# Swapping side chains on a nanobody against a bacterial DhaL domain

An arginine stands out at the binding site, a positive charge on a helix amid histidines and asparagines. It belongs to the target, a bacterial DhaL domain-containing protein.

Target sequence: MQRDLSSIFNAVGEALRQNRDLFNQADPVNRNHGDHMVQVFELAARAADEKRDASVAEAMEYGAHLLDMQADNGSAQMYAHGLGQLARQLRRYDLTLDDLLLYVQGALSKDKDSGAGDLSVLNQPASGRPLEPGASSGDVLKALMNGLAGWGQIESGQVPTDNPLDMGALFEFGMAYIQAKQRGGSRIEILADAAASVSPLSKTPHRYLSGKLAIQALLTAMQGTSTGLLA

Starting nanobody (VHH): QVQLVESGGGLVQAGGSLRLSCAASGFTEPVWRMEWYRQAPGKEREGVAAISNRGHGTRYADSVKGRFTISRDNAKNTVYLQMNSLKPEDTAVYYCNVKAEDEGDDLTDYWGQGTQVTVSA

Co-folded model of the target and the binder:
Amino acid sequence: MQRDLSSIFNAVGEALRQNRDLFNQADPVNRNHGDHMVQVFELAARAADEKRDASVAEAMEYGAHLLDMQADNGSAQMYAHGLGQLARQLRRYDLTLDDLLLYVQGALSKDKDSGAGDLSVLNQPASGRPLEPGASSGDVLKALMNGLAGWGQIESGQVPTDNPLDMGALFEFGMAYIQAKQRGGSRIEILADAAASVSPLSKTPHRYLSGKLAIQALLTAMQGTSTGLLA
Amino acid sequence: QVQLVESGGGLVQAGGSLRLSCAASGFTEPVWRMEWYRQAPGKEREGVAAISNRGHGTRYADSVKGRFTISRDNAKNTVYLQMNSLKPEDTAVYYCNVKAEDEGDDLTDYWGQGTQVTVSA
């Protein structure tokens, strides 16, 4: 079963729609943050659909463009910056959607943690060698972490660099993961909490709340359901 | 106090070029998007070009694509409109618009006073 980017973004949009009123109420000034979050992922899904025959990087670049130019709200601009930084990294490593799906599905399918398990997904050394015929899982991890760090650079007013990831950023993510794991929950919930915690979304309580849900829904959609073989 | 200072308008012959500038100051919240609009006599104000904050996204009206270029200097909070191959139908008052985030999630529009561009045959 193949997932496409548009269906993934639509699944996120549906999760946001089911919680629209919660996110509107969490917005202390305008009471419309839920409406904005739904718009963000509806536009992202439309961009992905229009670019279904293009690379995942091109589809995300187009999504960032639509958010930047067609959505008149601050959350849309933040997510446009995030998509743009991720697209930049995906293009840099020549990664496909299948590369991302394979990595995420592998990272989420581990049911047993050995003694080092909490951080092993995030701290595994990048492969020095490309997978046949695709990119290594190390390249996917680098792209994701560089995208997240570059997002932080642009939202703090810096010019994003090509290699923003450093030991400080890795340490912050590792600590966020440990703290999220101590709070409990599924692996998806822990990863979403950690990612939101180190991202620019964490600066505003209502964006942190909606961001955790959006990332949970994203990872859930990328993980996918079991094949019909398990039914 | 928020200020938008426009410059660069004037009279130019068809086929000529002008460069408009708009310097924005006094914003306490991030400036998210900067835009140029124009209004010809007897017509509604229309969008001409837009540029996002730091994302480098741009948008152009169909009537100006390939002739106009919007750019931005974030260090100076200044937006530029390079207008090439000007036509008499480009004659209008050009307005700078800045969209800045309010204390929540909405964008607020701020407008300049406008600068006249006149393109003669």

Every structure and binding change here is computed rather than measured. Numbering runs sequentially along each chain, without an antibody scheme.

Initially, the binder's CDR3 meets that arginine, target Arg207, while CDR1 and CDR2 lie along the target's Asp68 to Gln77 stretch. Each round swaps binder residues in the parent sequence, the best design so far, and is judged against it.

## Round 1: Glu101→Trp

Glu101 in CDR3 rests against target Gly74 and forms a salt bridge with Arg207. If this swap is made, the binder is predicted to bind worse. The variant has no reliable pose, but a bulky neutral ring cannot replace the charge pairing, a plausible cost. Glu101 stays.

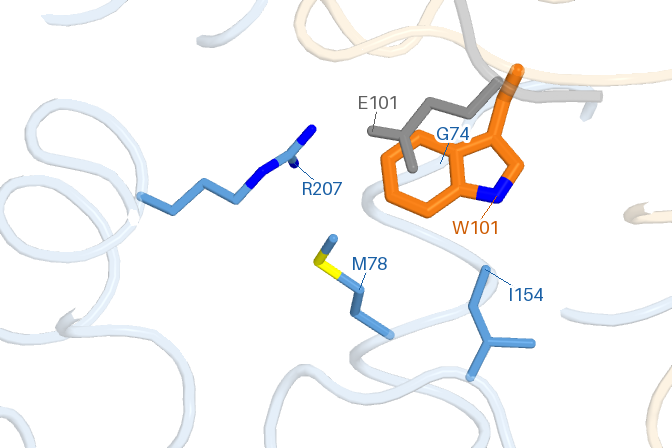
Glu101→Trp near target Gly74 and Arg207, with the old side chain gray, the new one orange and target residues blue. Each close-up shows one of several predicted models, with close polar atoms joined by dashes; a bond that most other predictions lack is treated as absent in the text.

## Round 2: Asp106→Tyr and Leu107→Gln

In CDR3, Asp106 hydrogen-bonds to target Asn32 and, through its backbone, Asn30; Leu107 lies against target Asp72 and Asn73. As far as predicted binding goes, the pair is strongly detrimental. The model cannot place this variant confidently, and neither swap can be blamed alone. Both are dropped.

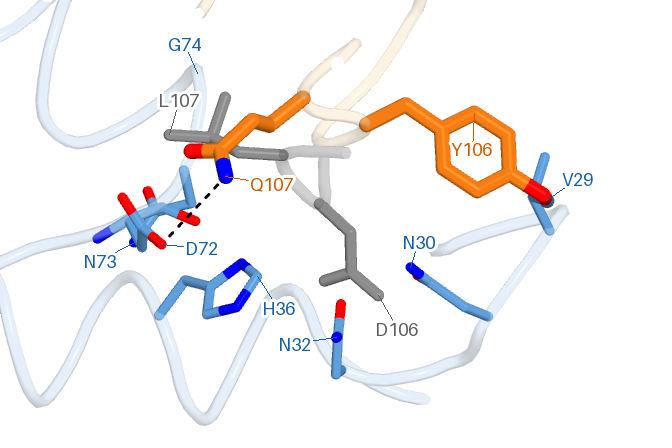
Asp106→Tyr and Leu107→Gln with target Asn30, Asn32, Asp72 and Asn73.

## Round 3: Leu107→Lys

Leu107 presents a hydrocarbon to the target's polar Asp72 and Asn73. When it comes to lysine here, modelled binding gets much better.

Lys107 touches only Asp72, and the pose shifts. Binder Trp32 gains packing against target Asp72, Asn73 and Gly74, while CDR3 gives up some hydrogen bonds to target Asn30 and His33. A positive charge beside Asp72 and a better-seated tryptophan may both contribute. This becomes the parent sequence.

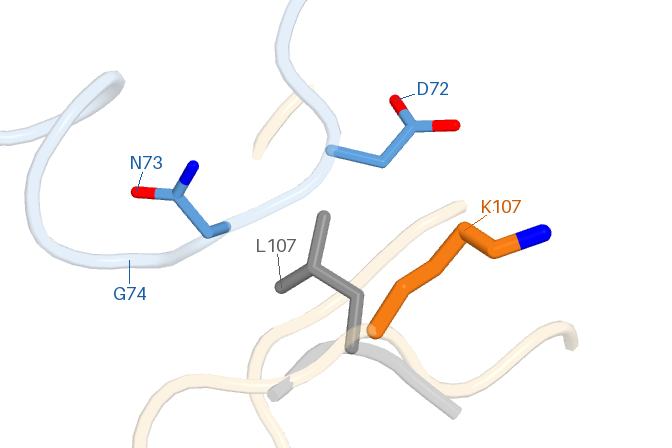
Leu107→Lys beside target Asp72, Asn73 and Gly74.

## Round 4: Ile51→Met and Lys107→Leu

Ile51 in CDR2 grazes target Met69, and Lys107 leans on target Asp72. With these swaps installed, the nanobody is expected to prove an inferior binder.

Met51 remains peripheral. The earlier CDR3 hydrogen bonds return and Trp32 loses its added packing, which points toward the reversion at 107, although Met51 may contribute. The parent sequence stands.

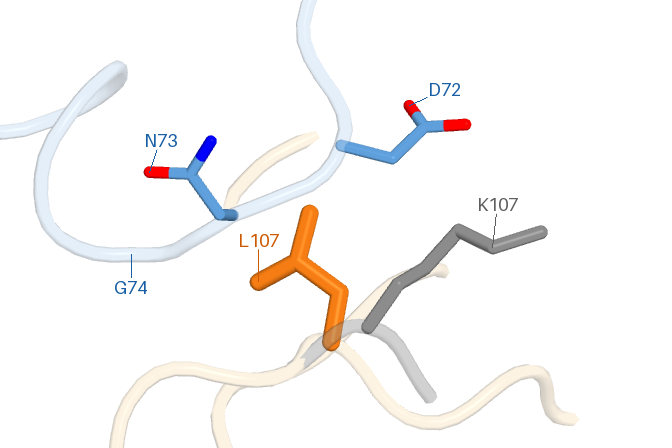
Lys107→Leu beside target Asp72, Asn73 and Gly74.

## Round 5: Ser52→Tyr

Ser52 in CDR2 hydrogen-bonds to target Asp68. Note on this swap: it greatly weakens predicted affinity.

Tyr52 presses against target Asp68 and Met69 without that bond. Binder His56 loses its hold on target His65 and Ala80, and binder Arg59 loses its bond to the Met69 backbone. The ring probably crowds a closely fitted loop. Ser52 stays.

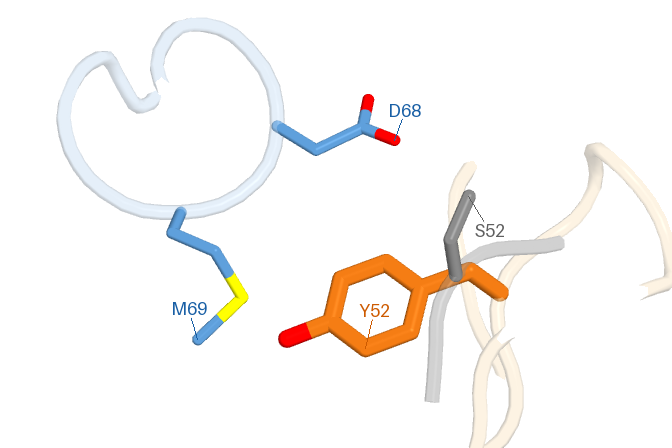
Ser52→Tyr with target Asp68 and Met69.

## Round 6: Arg54→Ser

Arg54 in CDR2 reaches target His81 and Ile154. If serine replaces it, the binder is predicted to bind worse. Ser54 only brushes target Asp68, and binder His56 loses contact with target Ala64. Serine seems too short to span the gap, and Arg54 is retained.

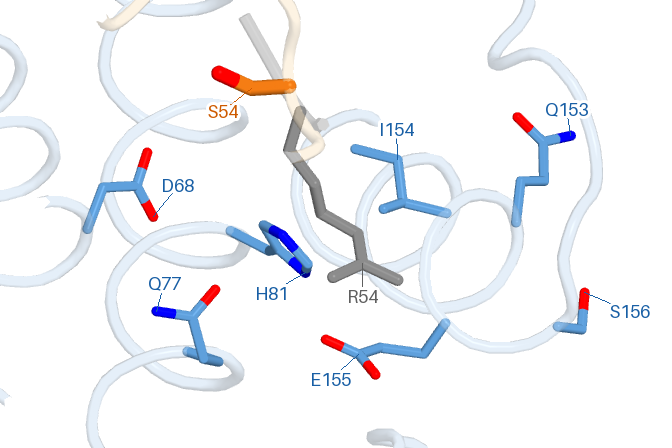
Arg54→Ser with target Asp68, His81 and Ile154.

## Round 7: Arg54→Lys and Asp106→Thr

Arg54 lies against target His81 and Ile154, while Asp106 hydrogen-bonds to target Asn32. As far as computed binding goes, this pair is roughly neutral.

Lys54 still reaches His81, and Thr106 merely skims target Asn30. A long cation may suffice at 54 and the Asn32 bond may be dispensable, though opposing effects could also cancel. Neither swap is carried forward.

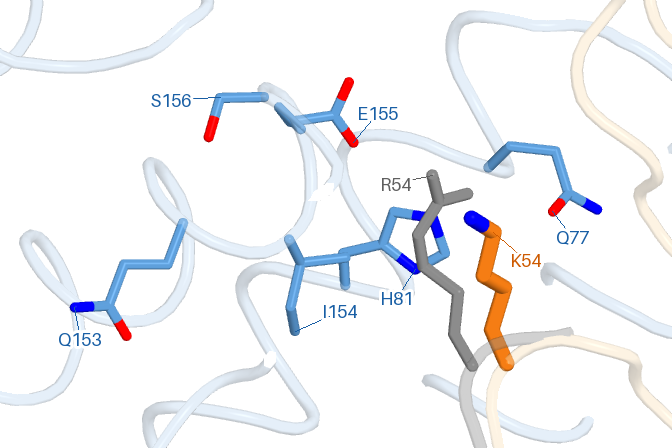
Arg54→Lys with target Gln77, His81 and Ile154.

## Round 8: Pro30→Tyr and Ile51→Tyr

Pro30 in CDR1 has no lasting target contact, and Ile51 only grazes target Met69. When it comes to these tyrosines, predicted binding gets much worse.

No dependable pose emerges, and the old contacts do not explain the loss. Either swap might distort its loop. Both are discarded.

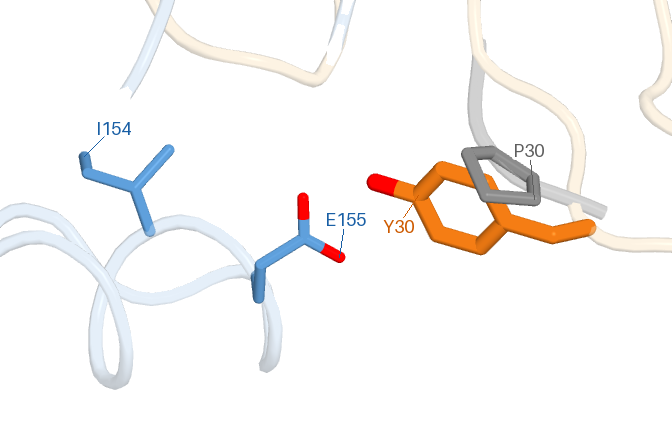
Pro30→Tyr with target Ile154 and Glu155.

## Round 9: Asp105→Leu

Asp105 in CDR3 hydrogen-bonds to target His36 and Ser75, pairs backbones with Gly74 and forms a salt bridge with Arg207. With leucine installed, the nanobody is expected to prove a far inferior binder.

Its placement is uncertain, but leucine offers neither charge nor side-chain hydrogen bonds, likely leaving this polar pocket unsatisfied. The parent sequence is unchanged.

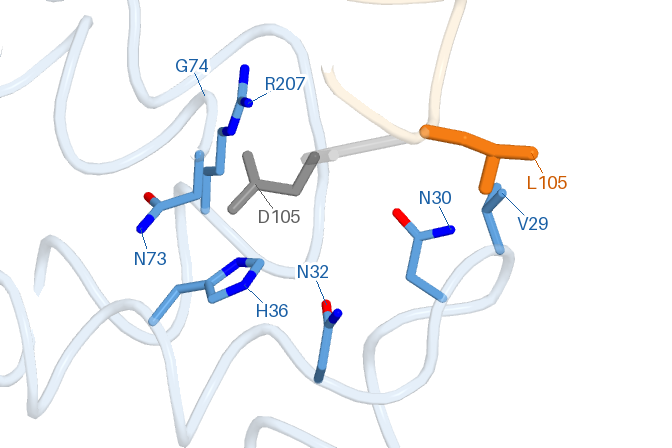
Asp105→Leu, laid onto the parent's pose, with target His36, Gly74 and Arg207.

## Round 10: Val31→Ile and Asp106→Glu

Val31 in CDR1 makes no persistent target contact; Asp106 hydrogen-bonds to target Asn32. Note on this pair: it improves predicted affinity.

Ile31 also stays off the target, while Glu106 bonds to both target Asn30 and Asn32. Glutamate's extra reach is a plausible cause, though an indirect effect of Ile31 cannot be excluded. Both swaps enter the parent sequence.

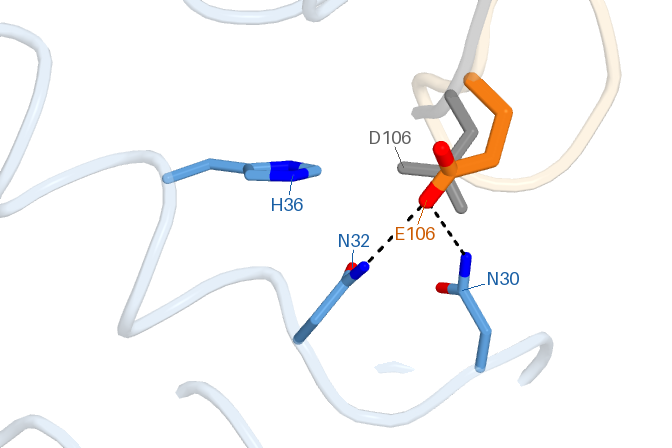
Asp106→Glu with target Asn30, Asn32 and His36.

## Round 11: Glu106→Tyr

Glu106 bridges target Asn30 and Asn32. If tyrosine takes its place, the binder is predicted to bind far worse.

Tyr106 sits against Asn30 and bonds to it, but misses Asn32. Binder Gly104 loses its backbone bond to Asn30, although binder Asp105 gains a bond to target His36. Since threonine also lacks the Asn32 bond in the neutral round 7, the ring's bulk seems the likelier problem. Glu106 stays.

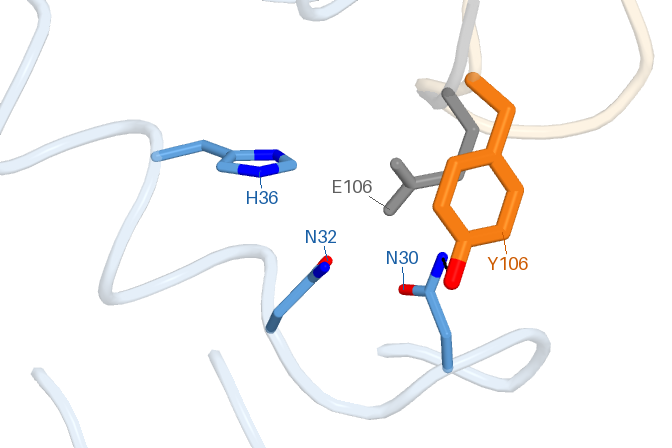
Glu106→Tyr with target Asn30, Asn32 and His36.

## Round 12: Ser52→Gly and Gly104→Ala

Ser52 hydrogen-bonds to target Asp68, and the Gly104 backbone in CDR3 bonds to target Asn30. As far as modelled binding goes, the combination is severely detrimental.

The complex cannot be posed reliably. The missing hydroxyl at 52, reduced backbone freedom at 104, or both could be responsible. Neither swap is kept.

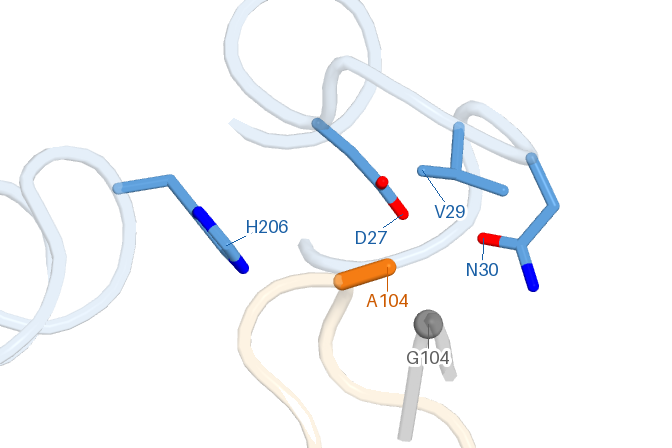
Gly104→Ala with target Val29, Asn30 and His206.

## Round 13: Ser52→Asn and Arg54→Ser

Ser52 bonds to target Asp68, and Arg54 now rests on target His81. When it comes to this double swap, predicted binding gets much worse.

There is no trustworthy pose to inspect. Ser54 is already unfavorable alone in round 6, and the larger asparagine may add a poor fit beside Asp68. The parent sequence stands.

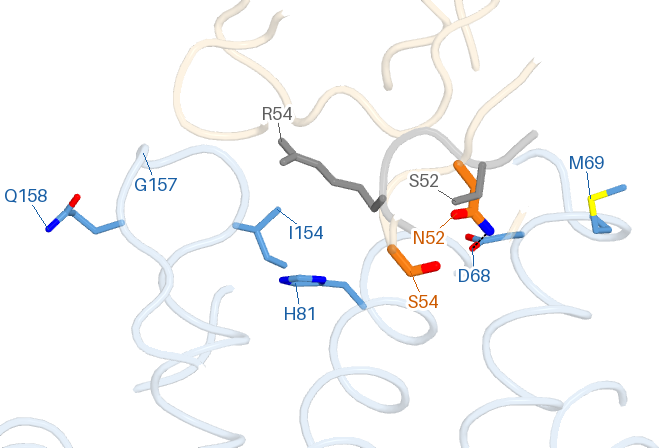
Ser52→Asn and Arg54→Ser with target Asp68, Met69, His81 and Ile154.

## Round 14: Ser52→Lys and Glu103→Ile

Ser52 offers its hydroxyl to target Asp68, while Glu103 in CDR3 lightly touches target Val29. With both swaps installed, the nanobody is expected to prove a much poorer binder.

The pose is unresolved. Lysine may be too long here despite complementing Asp68 in charge, but its effect cannot be separated from that of Ile103. Both are dropped.

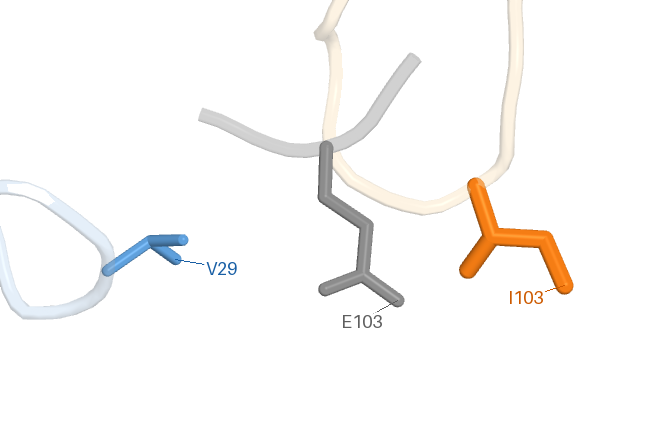
Glu103→Ile, laid onto the parent's pose, with target Val29.

## Round 15: Asp102→Arg and Asp105→Glu

Asp102 in CDR3 has no stable target partner; Asp105 engages target His36, Gly74, Ser75 and Arg207. Note on these swaps: they improve computed affinity.

Glu105 keeps the salt bridge, adds hydrogen bonds to target His33 and His36, and nestles against Ser75 and Arg207. Binder Arg54 and Glu103 settle onto target Ile154 and Val29, respectively. Arg102 finds no lasting contact, so a fuller fit by the longer acid is the likely explanation, though neither swap is tested alone. Both are kept.

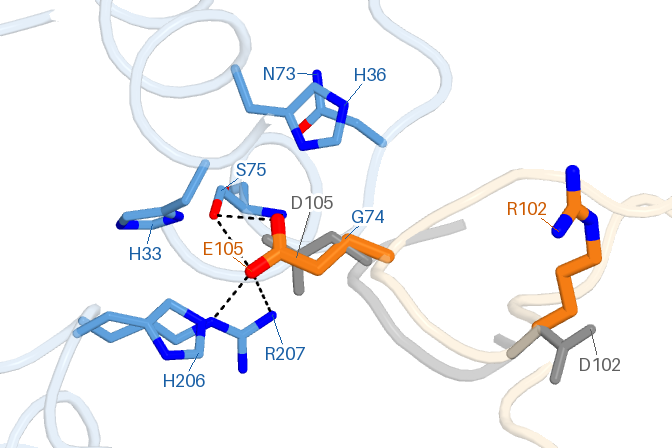
Asp102→Arg and Asp105→Glu with target His33, His36, Ser75 and Arg207.

## The final design and what the target wants

The best design comes from round 15. It carries Val31→Ile, Asp102→Arg, Asp105→Glu, Asp106→Glu and Leu107→Lys, has a confidently modelled interface, and is predicted to bind far better than the start.

Final sequence: QVQLVESGGGLVQAGGSLRLSCAASGFTEPIWRMEWYRQAPGKEREGVAAISNRGHGTRYADSVKGRFTISRDNAKNTVYLQMNSLKPEDTAVYYCNVKAEREGEEKTDYWGQGTQVTVSA

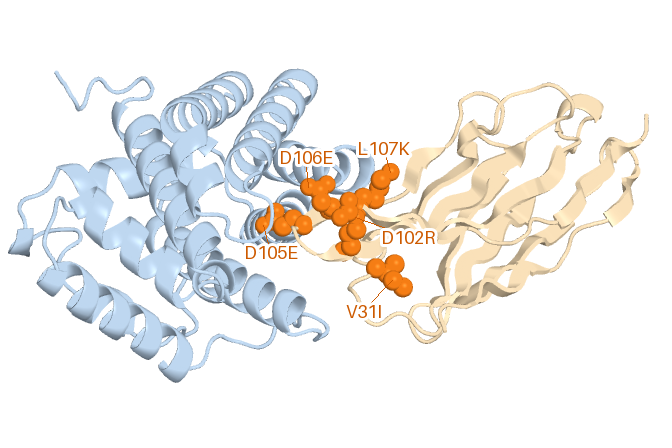
The final complex, with the target pale blue, the binder pale orange and side chains that differ from the start as orange spheres.

The predictions favor acids where CDR3 meets the target's polar pocket. Binder position 105 wants a carboxylate facing target His33, His36, Ser75 and Arg207, and glutamate at 106 reaches target Asn30 and Asn32. Glutamate looks best at both, though each arrives with a companion swap. The clearest single gain is lysine at 107 beside target Asp72, with binder Trp32 lying across the neighboring surface.

In CDR2, the predictions favor a small hydrogen-bonding serine at 52 against target Asp68 and a long side chain, arginine or perhaps lysine, at 54 toward target His81. Binder His56 and Arg59 complete the contacts around target His65 and Met69.

They disfavor aromatic bulk at binder positions 52, 101 and 106, leucine in place of the acid at 105, and shortening 54 to serine.